# Fitting a minibinder to a greasy, arginine-lined site on ZnuC

This site on ZnuC, the zinc import ATP-binding protein from Pseudomonadota, posed a mixed chemical problem. Leucines, an isoleucine and a phenylalanine offered surface to bury, but they lay among arginines, whose charges are costly to shield from water without a partner.

Target sequence: MTARITARIPDRFPTAEILIEAESLSVTRRGKKILSNAGVRVRAGEIVTLIGPNGAGKTTVVRIVLGLMKPDRGEVFRRPGLVVGYMPQRLHIDPTLPLTVGRFLTLGAKRGRPRTLDRTNRVLEEVGSGTIMDTPLEAVSGGEFQRVLLARALLRDPDLLVLDEPSQGIDVTGQADLFGLISRIRDQRGCGVLMVSHDLHLVMAQTDEVICLNHHVCCAGHPETVANDPSYIELFGKQVADSLAVYHHHHDHAHDADGRMVPLDGPTGDFPGEEDERASRG

Starting 94-residue minibinder: SLLEKLEKLVQKVVDKFPDSKGAKEALRIIREHIKKLRENGVKPEAEEEGEEVVEFIRKNLNKILRLLLEAAGGKEDPEINQAMDMAIFIAEAL

Modelled complex:
Amino acid sequence: MTARITARIPDRFPTAEILIEAESLSVTRRGKKILSNAGVRVRAGEIVTLIGPNGAGKTTVVRIVLGLMKPDRGEVFRRPGLVVGYMPQRLHIDPTLPLTVGRFLTLGAKRGRPRTLDRTNRVLEEVGSGTIMDTPLEAVSGGEFQRVLLARALLRDPDLLVLDEPSQGIDVTGQADLFGLISRIRDQRGCGVLMVSHDLHLVMAQTDEVICLNHHVCCAGHPETVANDPSYIELFGKQVADSLAVYHHHHDHAHDADGRMVPLDGPTGDFPGEEDERASRG
Amino acid sequence: SLLEKLEKLVQKVVDKFPDSKGAKEALRIIREHIKKLRENGVKPEAEEEGEEVVEFIRKNLNKILRLLLEAAGGKEDPEINQAMDMAIFIAEAL
């Protein structure tokens, strides 16, 4: 091995604090290679999007990053004291349950703590849903429910957001609004974001770094660089690549070879050591 | 284990609301799955019990939540909230 896999990932925020870095991940399960020398790095203030076909190992990378799974080989660095907010792909709450948004968001909180209610209101306002605290879950739209799930992750006051297919099941307008919201939250809080998506043109405007995964890192870079990479085009086909070329002119961006930017200062946070592993329980 | 933590939280709800058929049914559902896991004891990757638990909760999450909400006649209760929060937490773990 002549170089670290994360050294081949462009480093656009070289002075920002590293929140997580997974290097040379290998996972084999039941005779199948799930991951072969995969890697990811997320710095404070950075949005990193992991894309790839179903079964490419995206969820396995997320589980390893969250500490819910150990790789067979490789190393995982998590900043000491890192607080993670996690928005899973599959959480289906029946909207006919007699739950308000506020009760749902505060289920784990001790009764009678005014700071919890104030925090919940502030986070709901942050996600653009500040008037729905007392609204029954059945009365919120699918796009509003996704914002409620994002608010739930944000209530942990995270240094890192991990978002697994956050736009699944909402319409195109709501998807674009959600990704714009995620970008604004990152700007306002200075947190890092690791996002999993299968739809590159929805994330293209909002993500700083794309990692294309097919059991290994096929390519990585700025969205426009990835869109023109032969490995990405081969994996996802010409039709997707043509869509990305159209979006290229809508992005005010620096030269891809020098995609580095002056990063935001890294946040601070408390994340238990590896022995305590389960700060964001999965 | 996570499912045993959920069982303990639901047992607290049953203790607080002993006349609740919903709370008792939620406890029964959880205990039957724990019994099934114990009877089938072999896991290929010793640590994969969590994944089977997650799939169980995902399939039954809304039923368990509805049964627990009914326990106090729809009133908010800290023990009920903690049990529901644990069930949701397990479902999030994939």
């Amino acid at each position: 091995m002549t170089a670290r896999i994360t050294a081949r990932i462009p480093d656009r925020f070289p002075t920002a604090e590293i929140l997580i870095e997974a290097e040379s991940l290998s996972v084999t399960r039941r005779g199948k290679k799930i991951l072969s020398n995969a890697g990811v790095r997320v710095r404070a203030g950075e949005i990193v999007t992991l894309i790839g076909p179903n079964g490419a190992g995206k969820t396995t990378v997320v589980r390893i990053v969250l500490g819910l799974m150990k790789p067979d080989r490789g190393e995982v660095f998590r900043r000491p004291g890192l607080v993670v907010g996690y928005m899973p792909q599959r959480l289906h709450i029946d909207p006919t349950l007699p739950l308000t948004v506020g009760r749902f968001l505060t289920l784990g909180a001790k009764r009678g703590r005014p700071r919890t209610l104030d925090r919940t209101n502030r986070v709901l306002e942050e996600v653009g849903s500040g008037t729905i605290m007392d609204t029954p879950l059945e009365a919120v739209s699918g796009g509003e429910f996704q914002r409620v799930l994002l608010a739930r992750a944000l209530l942990r006051d995270p240094d890192l957001l991990v978002l697994d297919e956050p736009s699944q099941g909402i319409d195109v307008t709501g998807q674009a609004d959600l990704f714009g919201l995620i970008s604004r939250i990152r700007d306002q809080r200075g947190c890092g974001v690791l996002m999993v998506s299968h739809d590159l043109h929805l994330v293209m405007a909002q993500t700083d770094e794309v990692i294309c995964l097919n059991h290994h890192v096929c390519c990585a870079g700025h969205p426009e660089t990835v869109a023109n990479d032969p490995s990405y085009i081969e994996l996802f086909g010409k039709q997707v690549a043509d869509s990305l070329a159209v979006y290229h002119h809508h992005h005010d961006h620096a030269h891809d070879a020098d995609g580095r930017m002056v990063p935001l200062d890294g946040p601070t946070g408390d994340f238990p050591g590896e022995e305590d592993e389960r700060a964001s329980r999965g | 284990s996570l499912l045993e933590k959920l069982e303990k939280l639901v047992q607290k709800v049953v203790d607080k609301f002993p006349d609740s058929k919903g709370a008792k049914e939620a406890l029964r559902i959880i205990r039957e799955h724990i019994k099934k896991l114990r009877e089938n004891g072999v896991k290929p990757e010793a640590e994969e019990e969590g994944e089977e638990v997650v799939e169980f909760i995902r399939k039954n999450l809304n039923k368990i939540l509805r049964l627990l909400l009914e326990a106090a006649g729809g009133k908010e209760d800290p023990e009920i909230n903690q049990a529901m929060d644990m069930a949701i937490f397990i479902a999030e773990a994939l």

Every structure and binding effect here came from a computational prediction, and none was measured. Each variant was built on and compared with the best design so far, called the baseline. Residues belong to the binder unless labelled as the target's.

## Helix 3 and the following loop

R66->H changed a helix 3 arginine that formed a salt bridge with target D94, hydrogen-bonded to target T96 and lay against target L97. Predicted affinity was about the same, and the baseline stayed. Histidine kept only the L97 contact, suggesting that the polar links added little net benefit, perhaps because water competes for them.

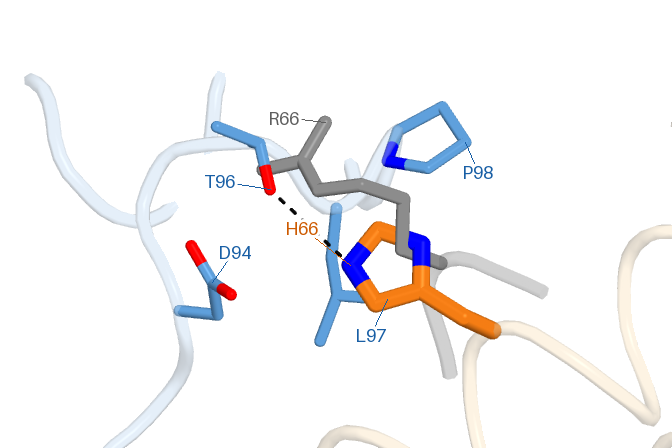
R66->H beside target D94, T96, L97 and P98, with the old side chain gray, the new one orange and target residues blue. Dashes in these pictures mark polar contacts in a single prediction; a bond that most other predictions lack is treated as absent in the text.

E76->Y replaced a loop glutamate resting against target R103. This was expected neither to help nor to hurt. The tyrosine only grazed R103, while the backbone of G74 gained a hydrogen bond to it, possibly compensating.

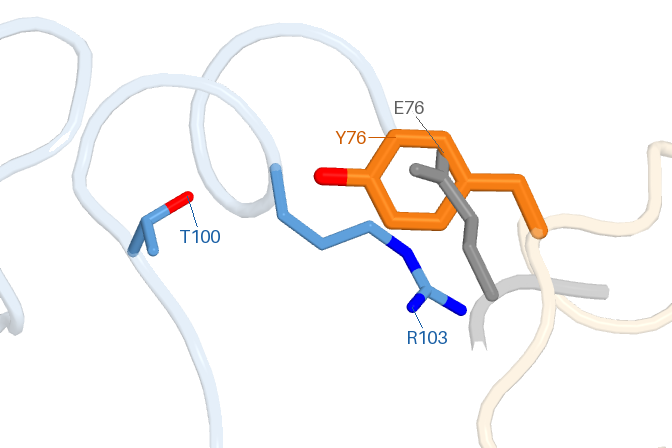
E76->Y with target T100 and R103.

## Around target L68 and R152

A93->V enlarged a helix 4 residue that had scarcely reached target L68. The variant was a better predicted binder and became the baseline. Valine packed against L68, and I88 and E92 gained packing against target R152. The branched side chain probably filled spare room and helped seat the helix.

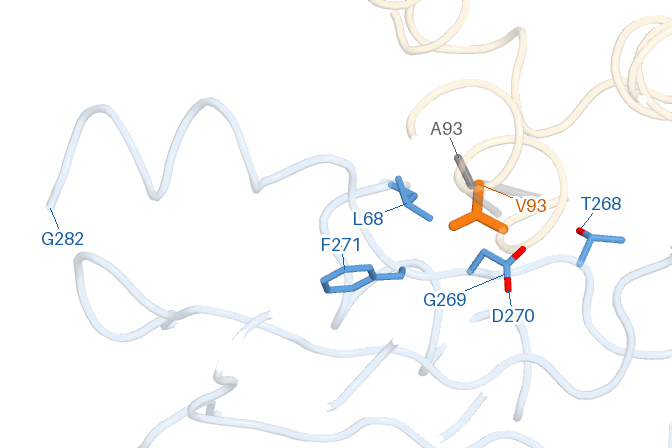
A93->V with target L68 and the target's T268 to F271 stretch.

F89->T and V93->Y altered a phenylalanine that brushed target R152 and the valine on target L68. Predicted affinity hardly moved, so neither was kept. Threonine hydrogen-bonded to R152 and tyrosine still covered L68, but salt bridges from E49 to target R29 and from E76 to target R103 disappeared. Gains and losses may have cancelled.

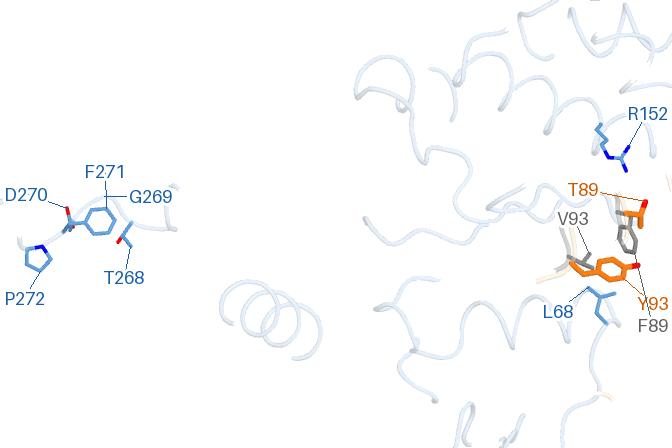
F89->T and V93->Y with target L68, R152 and F271.

D85->Q came with V93->N. The aspartate had touched target L107 and G108 and formed a salt bridge with target R152, while the valine sat on target L68. The pair was a comparable predicted binder, leaving the baseline in place. Glutamine kept the packing without the salt bridge, and asparagine made little contact with L68. The contacts do not explain this tolerance, but it cautions against calling either original interaction essential.

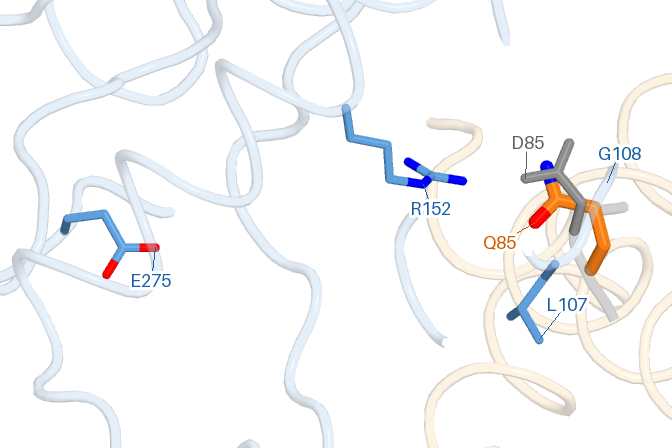
D85->Q with target L107, G108 and R152.

L2->A shortened a helix 1 leucine that also leaned on target L68. This mutation was expected to hurt and was dropped. Alanine had no consistent target contact, the binder shifted, and I88 and E92 lost their packing on target R152. Leucine's reach may have helped hold the binder's orientation.

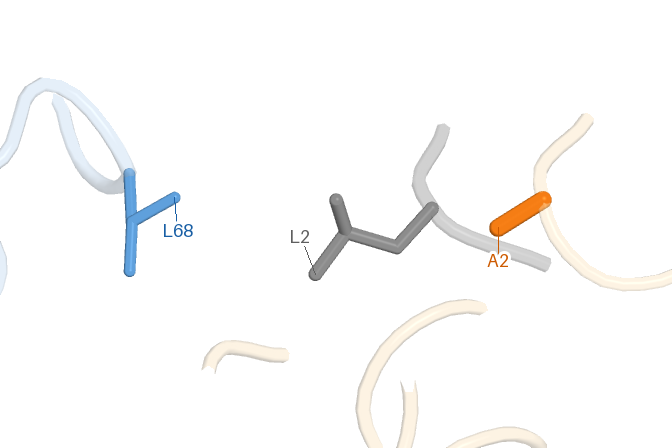
L2->A beside target L68.

## The hydrophobic patch and its border

P78->K and E79->I changed the start of helix 4, where neither residue held a steady target contact in this baseline. Predicted affinity stayed level, and the pair was not adopted. Neither replacement engaged the target, although E76 switched its salt bridge from target R103 to target R113. This edge appeared permissive.

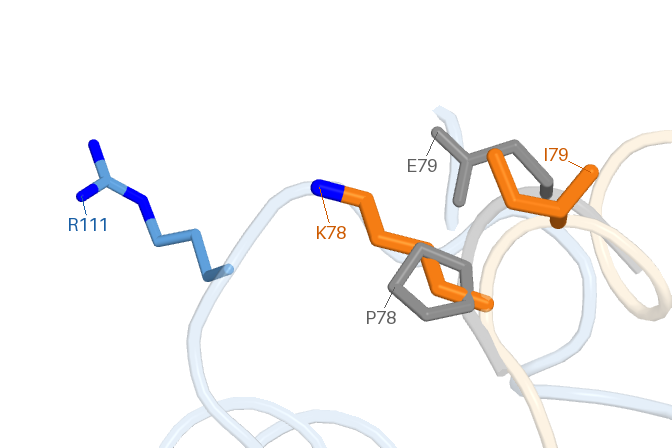
P78->K and E79->I near target R111.

L65->H and M84->L replaced a leucine on target L97 and a methionine spanning target L99 and L107. The result was a far poorer predicted binder and was discarded. Histidine still touched L97, but L84 reached only L107, and the binder moved. A polar ring may have suited the greasy patch badly, or leucine may have lacked methionine's flexible reach. The pair could not separate these explanations.

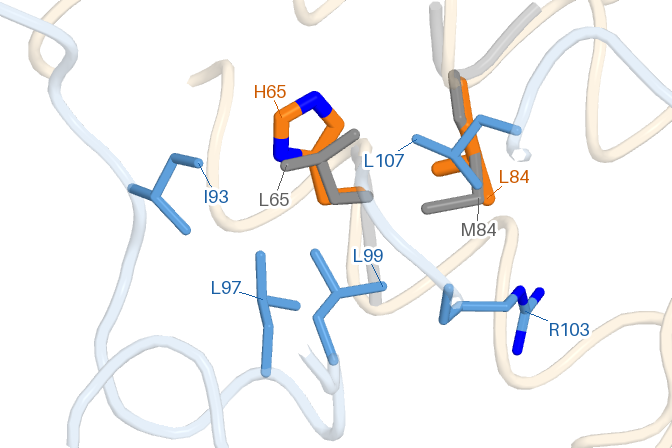
L65->H and M84->L with target I93, L97, L99 and L107.

L69->E was combined with E92->Q. The leucine had covered target P98 and L99, and the glutamate had packed on target P88, L91 and R152, pairing with the arginine's charge. Predicted affinity was much lower, so the baseline stood. E69 gained a salt bridge to target R103 but lost L99, while Q92 lay against target Y86, P88 and L91 and let go of R152. Putting a charge by the hydrophobic patch, removing an arginine's partner, or both could have been responsible.

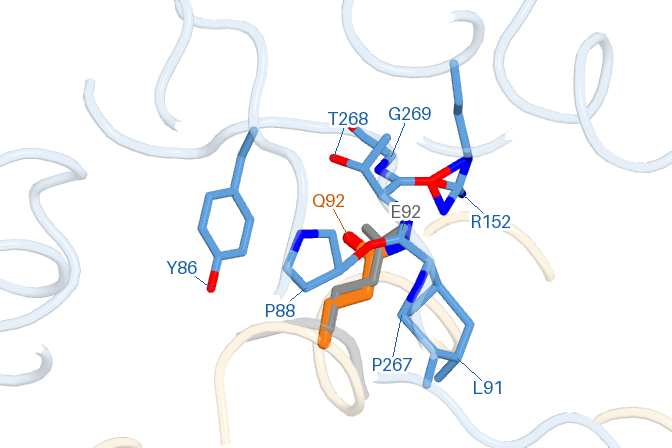
E92->Q with target Y86, P88, L91 and R152.

E79->Q neutralized a glutamate with no lasting target contact. No appreciable change in affinity was predicted, and it was not kept. Glutamine found no partner either, consistent with a tolerant position.

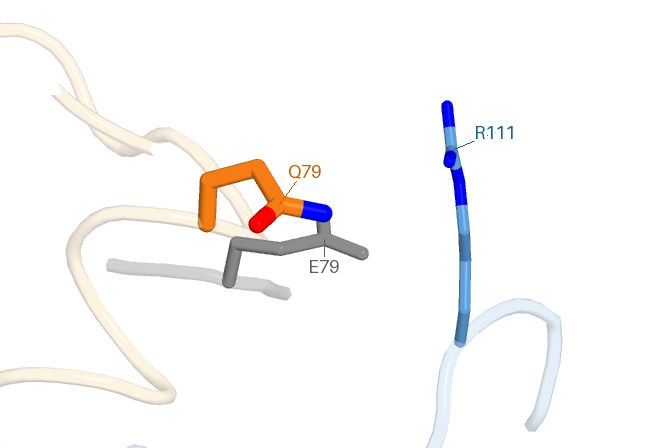
E79->Q near target R111.

## Along the face of helix 4

F89->R and A91->L replaced residues that lightly touched target R152 and target L91, respectively. Together they were expected to enhance affinity, and both entered the baseline. The new leucine only skimmed target L91, H92 and I93, and the arginine sat near the like charge of target R156, so direct contacts explained little. However, the binder shifted, bringing R58 onto target H92, L65 onto target I93 and E47 into a salt bridge with target R29, while E92 lost some packing. The benefit may have come from this repositioning, with neither mutation separately creditable.

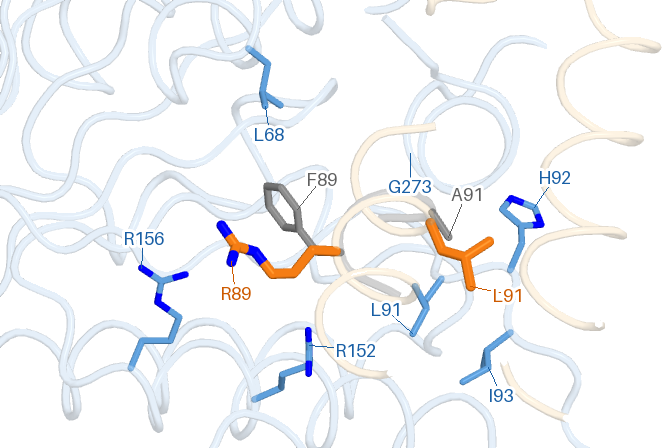
F89->R and A91->L with target L91, H92, I93, R152 and R156.

D85->R and L91->V reversed the charge paired with target R152, beside target L107 and G108, and trimmed the binder leucine skimming target L91 to I93. This was expected to reduce affinity sharply, and both were rejected. R85 kept the packing but put positive charge next to R152. The binder moved again, losing the recently gained contacts of E47, R58 and L65. Since neutral glutamine had been tolerated at 85, repulsion was a likelier cause than the missing salt bridge, though the smaller valine may also have contributed.

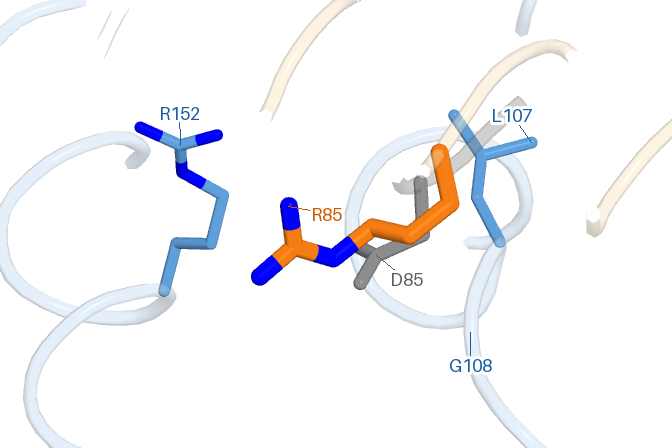
D85->R with target L107, G108 and R152.

N81->D added charge to a residue that hydrogen-bonded to target R103 and touched target L107. Predicted affinity was essentially unchanged, as was the baseline. Aspartate formed a salt bridge with R103 and kept L107, but a shift broke the contacts of E47 with target R29 and P78 with target R111, perhaps offsetting any gain.

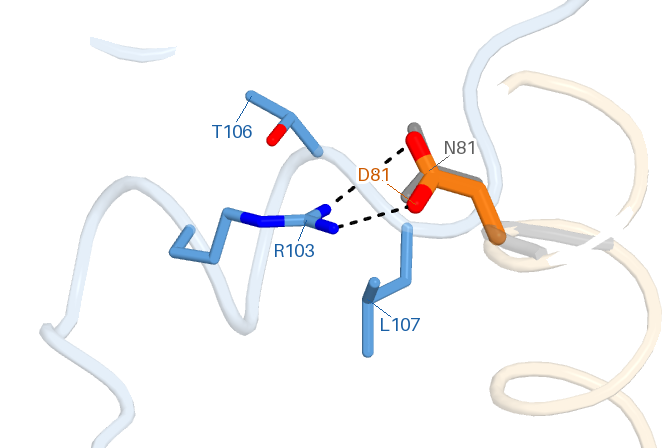
N81->D with target R103, T106 and L107.

E92->W replaced the glutamate that lay on target Y86 and P88 and paired with target R152. It gave a poorer predicted binder and was set aside. Tryptophan touched target Y86, P88, L91, L149 and R152, yet the salt bridge was gone, and in the shifted complex M84 lost target L99 and I88 lost R152. The broad ring apparently could not make up for the missing charge and disturbed packing.

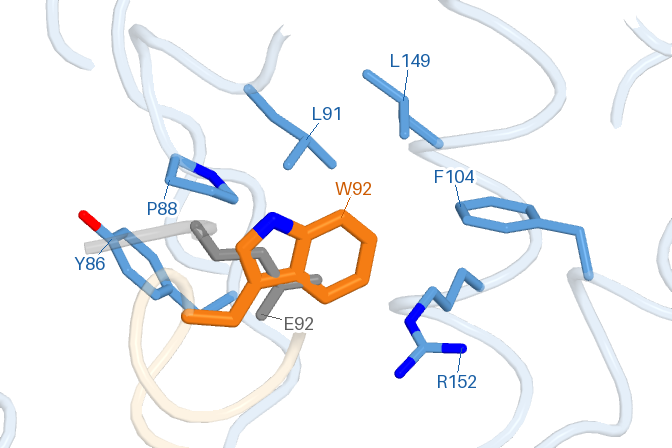
E92->W with target Y86, P88, L91, F104, L149 and R152.

## Binder loop positions

E49->F changed a loop glutamate that no longer had a stable target contact. It made no real difference to predicted affinity and was not retained. Phenylalanine also stayed unengaged, and new contacts from E47 to target M69 and K70 brought no evident benefit.

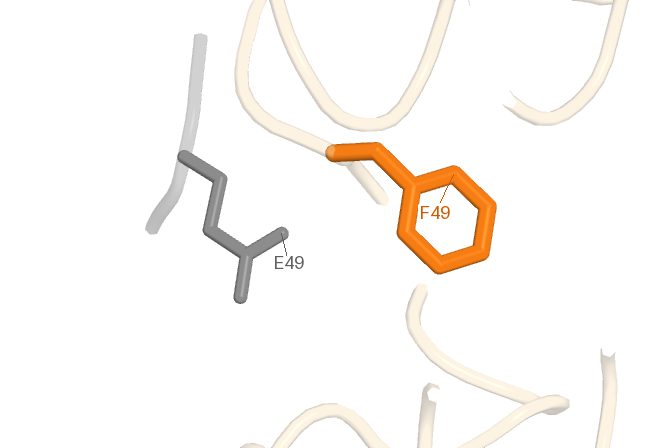
E49->F, with the old binder overlaid on the new pose and no target residue close enough to draw.

V42->I enlarged another loop residue without a regular target partner. The variant was a similar predicted binder, so the baseline remained. Isoleucine made no steady contact, and a shift exchanged the salt bridge between E47 and target R29 for packing of E92 on target L91, apparently an even trade.

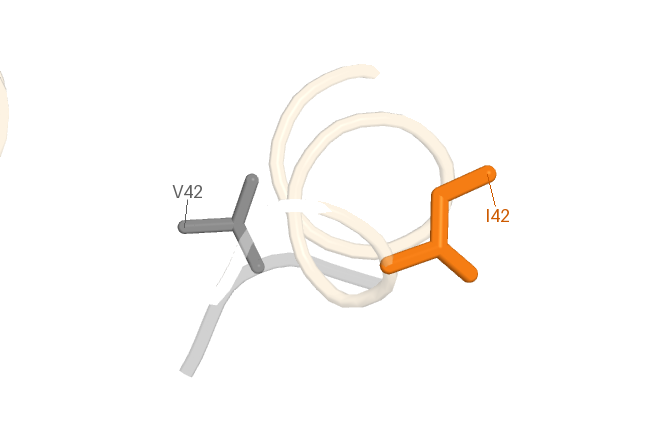
V42->I, with the old binder superimposed on the new pose and no target residue near enough to show.

## What the target wanted

The best design carried A93->V, F89->R and A91->L. It was a far better predicted binder than the start, with a confidently modelled interface.

Final sequence: SLLEKLEKLVQKVVDKFPDSKGAKEALRIIREHIKKLRENGVKPEAEEEGEEVVEFIRKNLNKILRLLLEAAGGKEDPEINQAMDMAIRILEVL

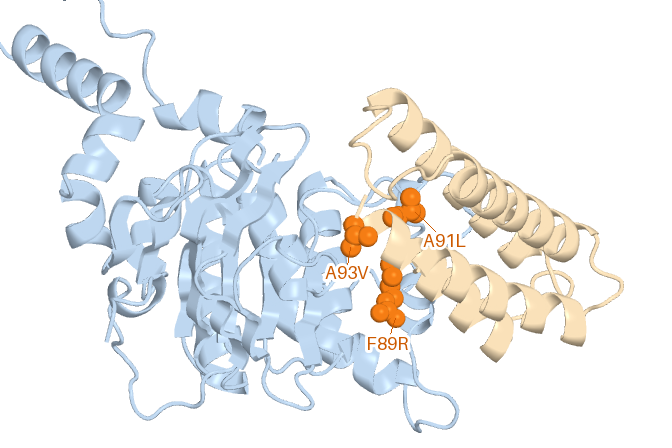
The final complex, with the target pale blue, the binder pale orange and side chains that differ from the start as orange spheres.

The predictions favored a hydrophobic face on helices 3 and 4, with L65, L69, M84 and I88 covering target L91, I93, L97, P98, L99, F104 and L107. Support for 65, 69 and 84 came from paired mutations, and I88 was never varied. Near target L68, they favored leucine over alanine at position 2 and valine over alanine at 93, although 93 accepted other residues in combination. R89 and L91 were favored as a pair.

Target R152 was best served by glutamate at 92 and an acidic or neutral polar residue at 85. N62 hydrogen-bonded to the target backbone at H92 and D94 but went untested, while position 81 could meet target R103 with either an amide or an acid. Positions 42, 49, 66, 76, 78 and 79 tolerated the changes tried.

The predictions argued against polar or charged residues on the hydrophobic patch, positive charge at 85 and a bulky aromatic at 92. An extra salt bridge or a wider contact patch was not enough by itself to raise predicted affinity.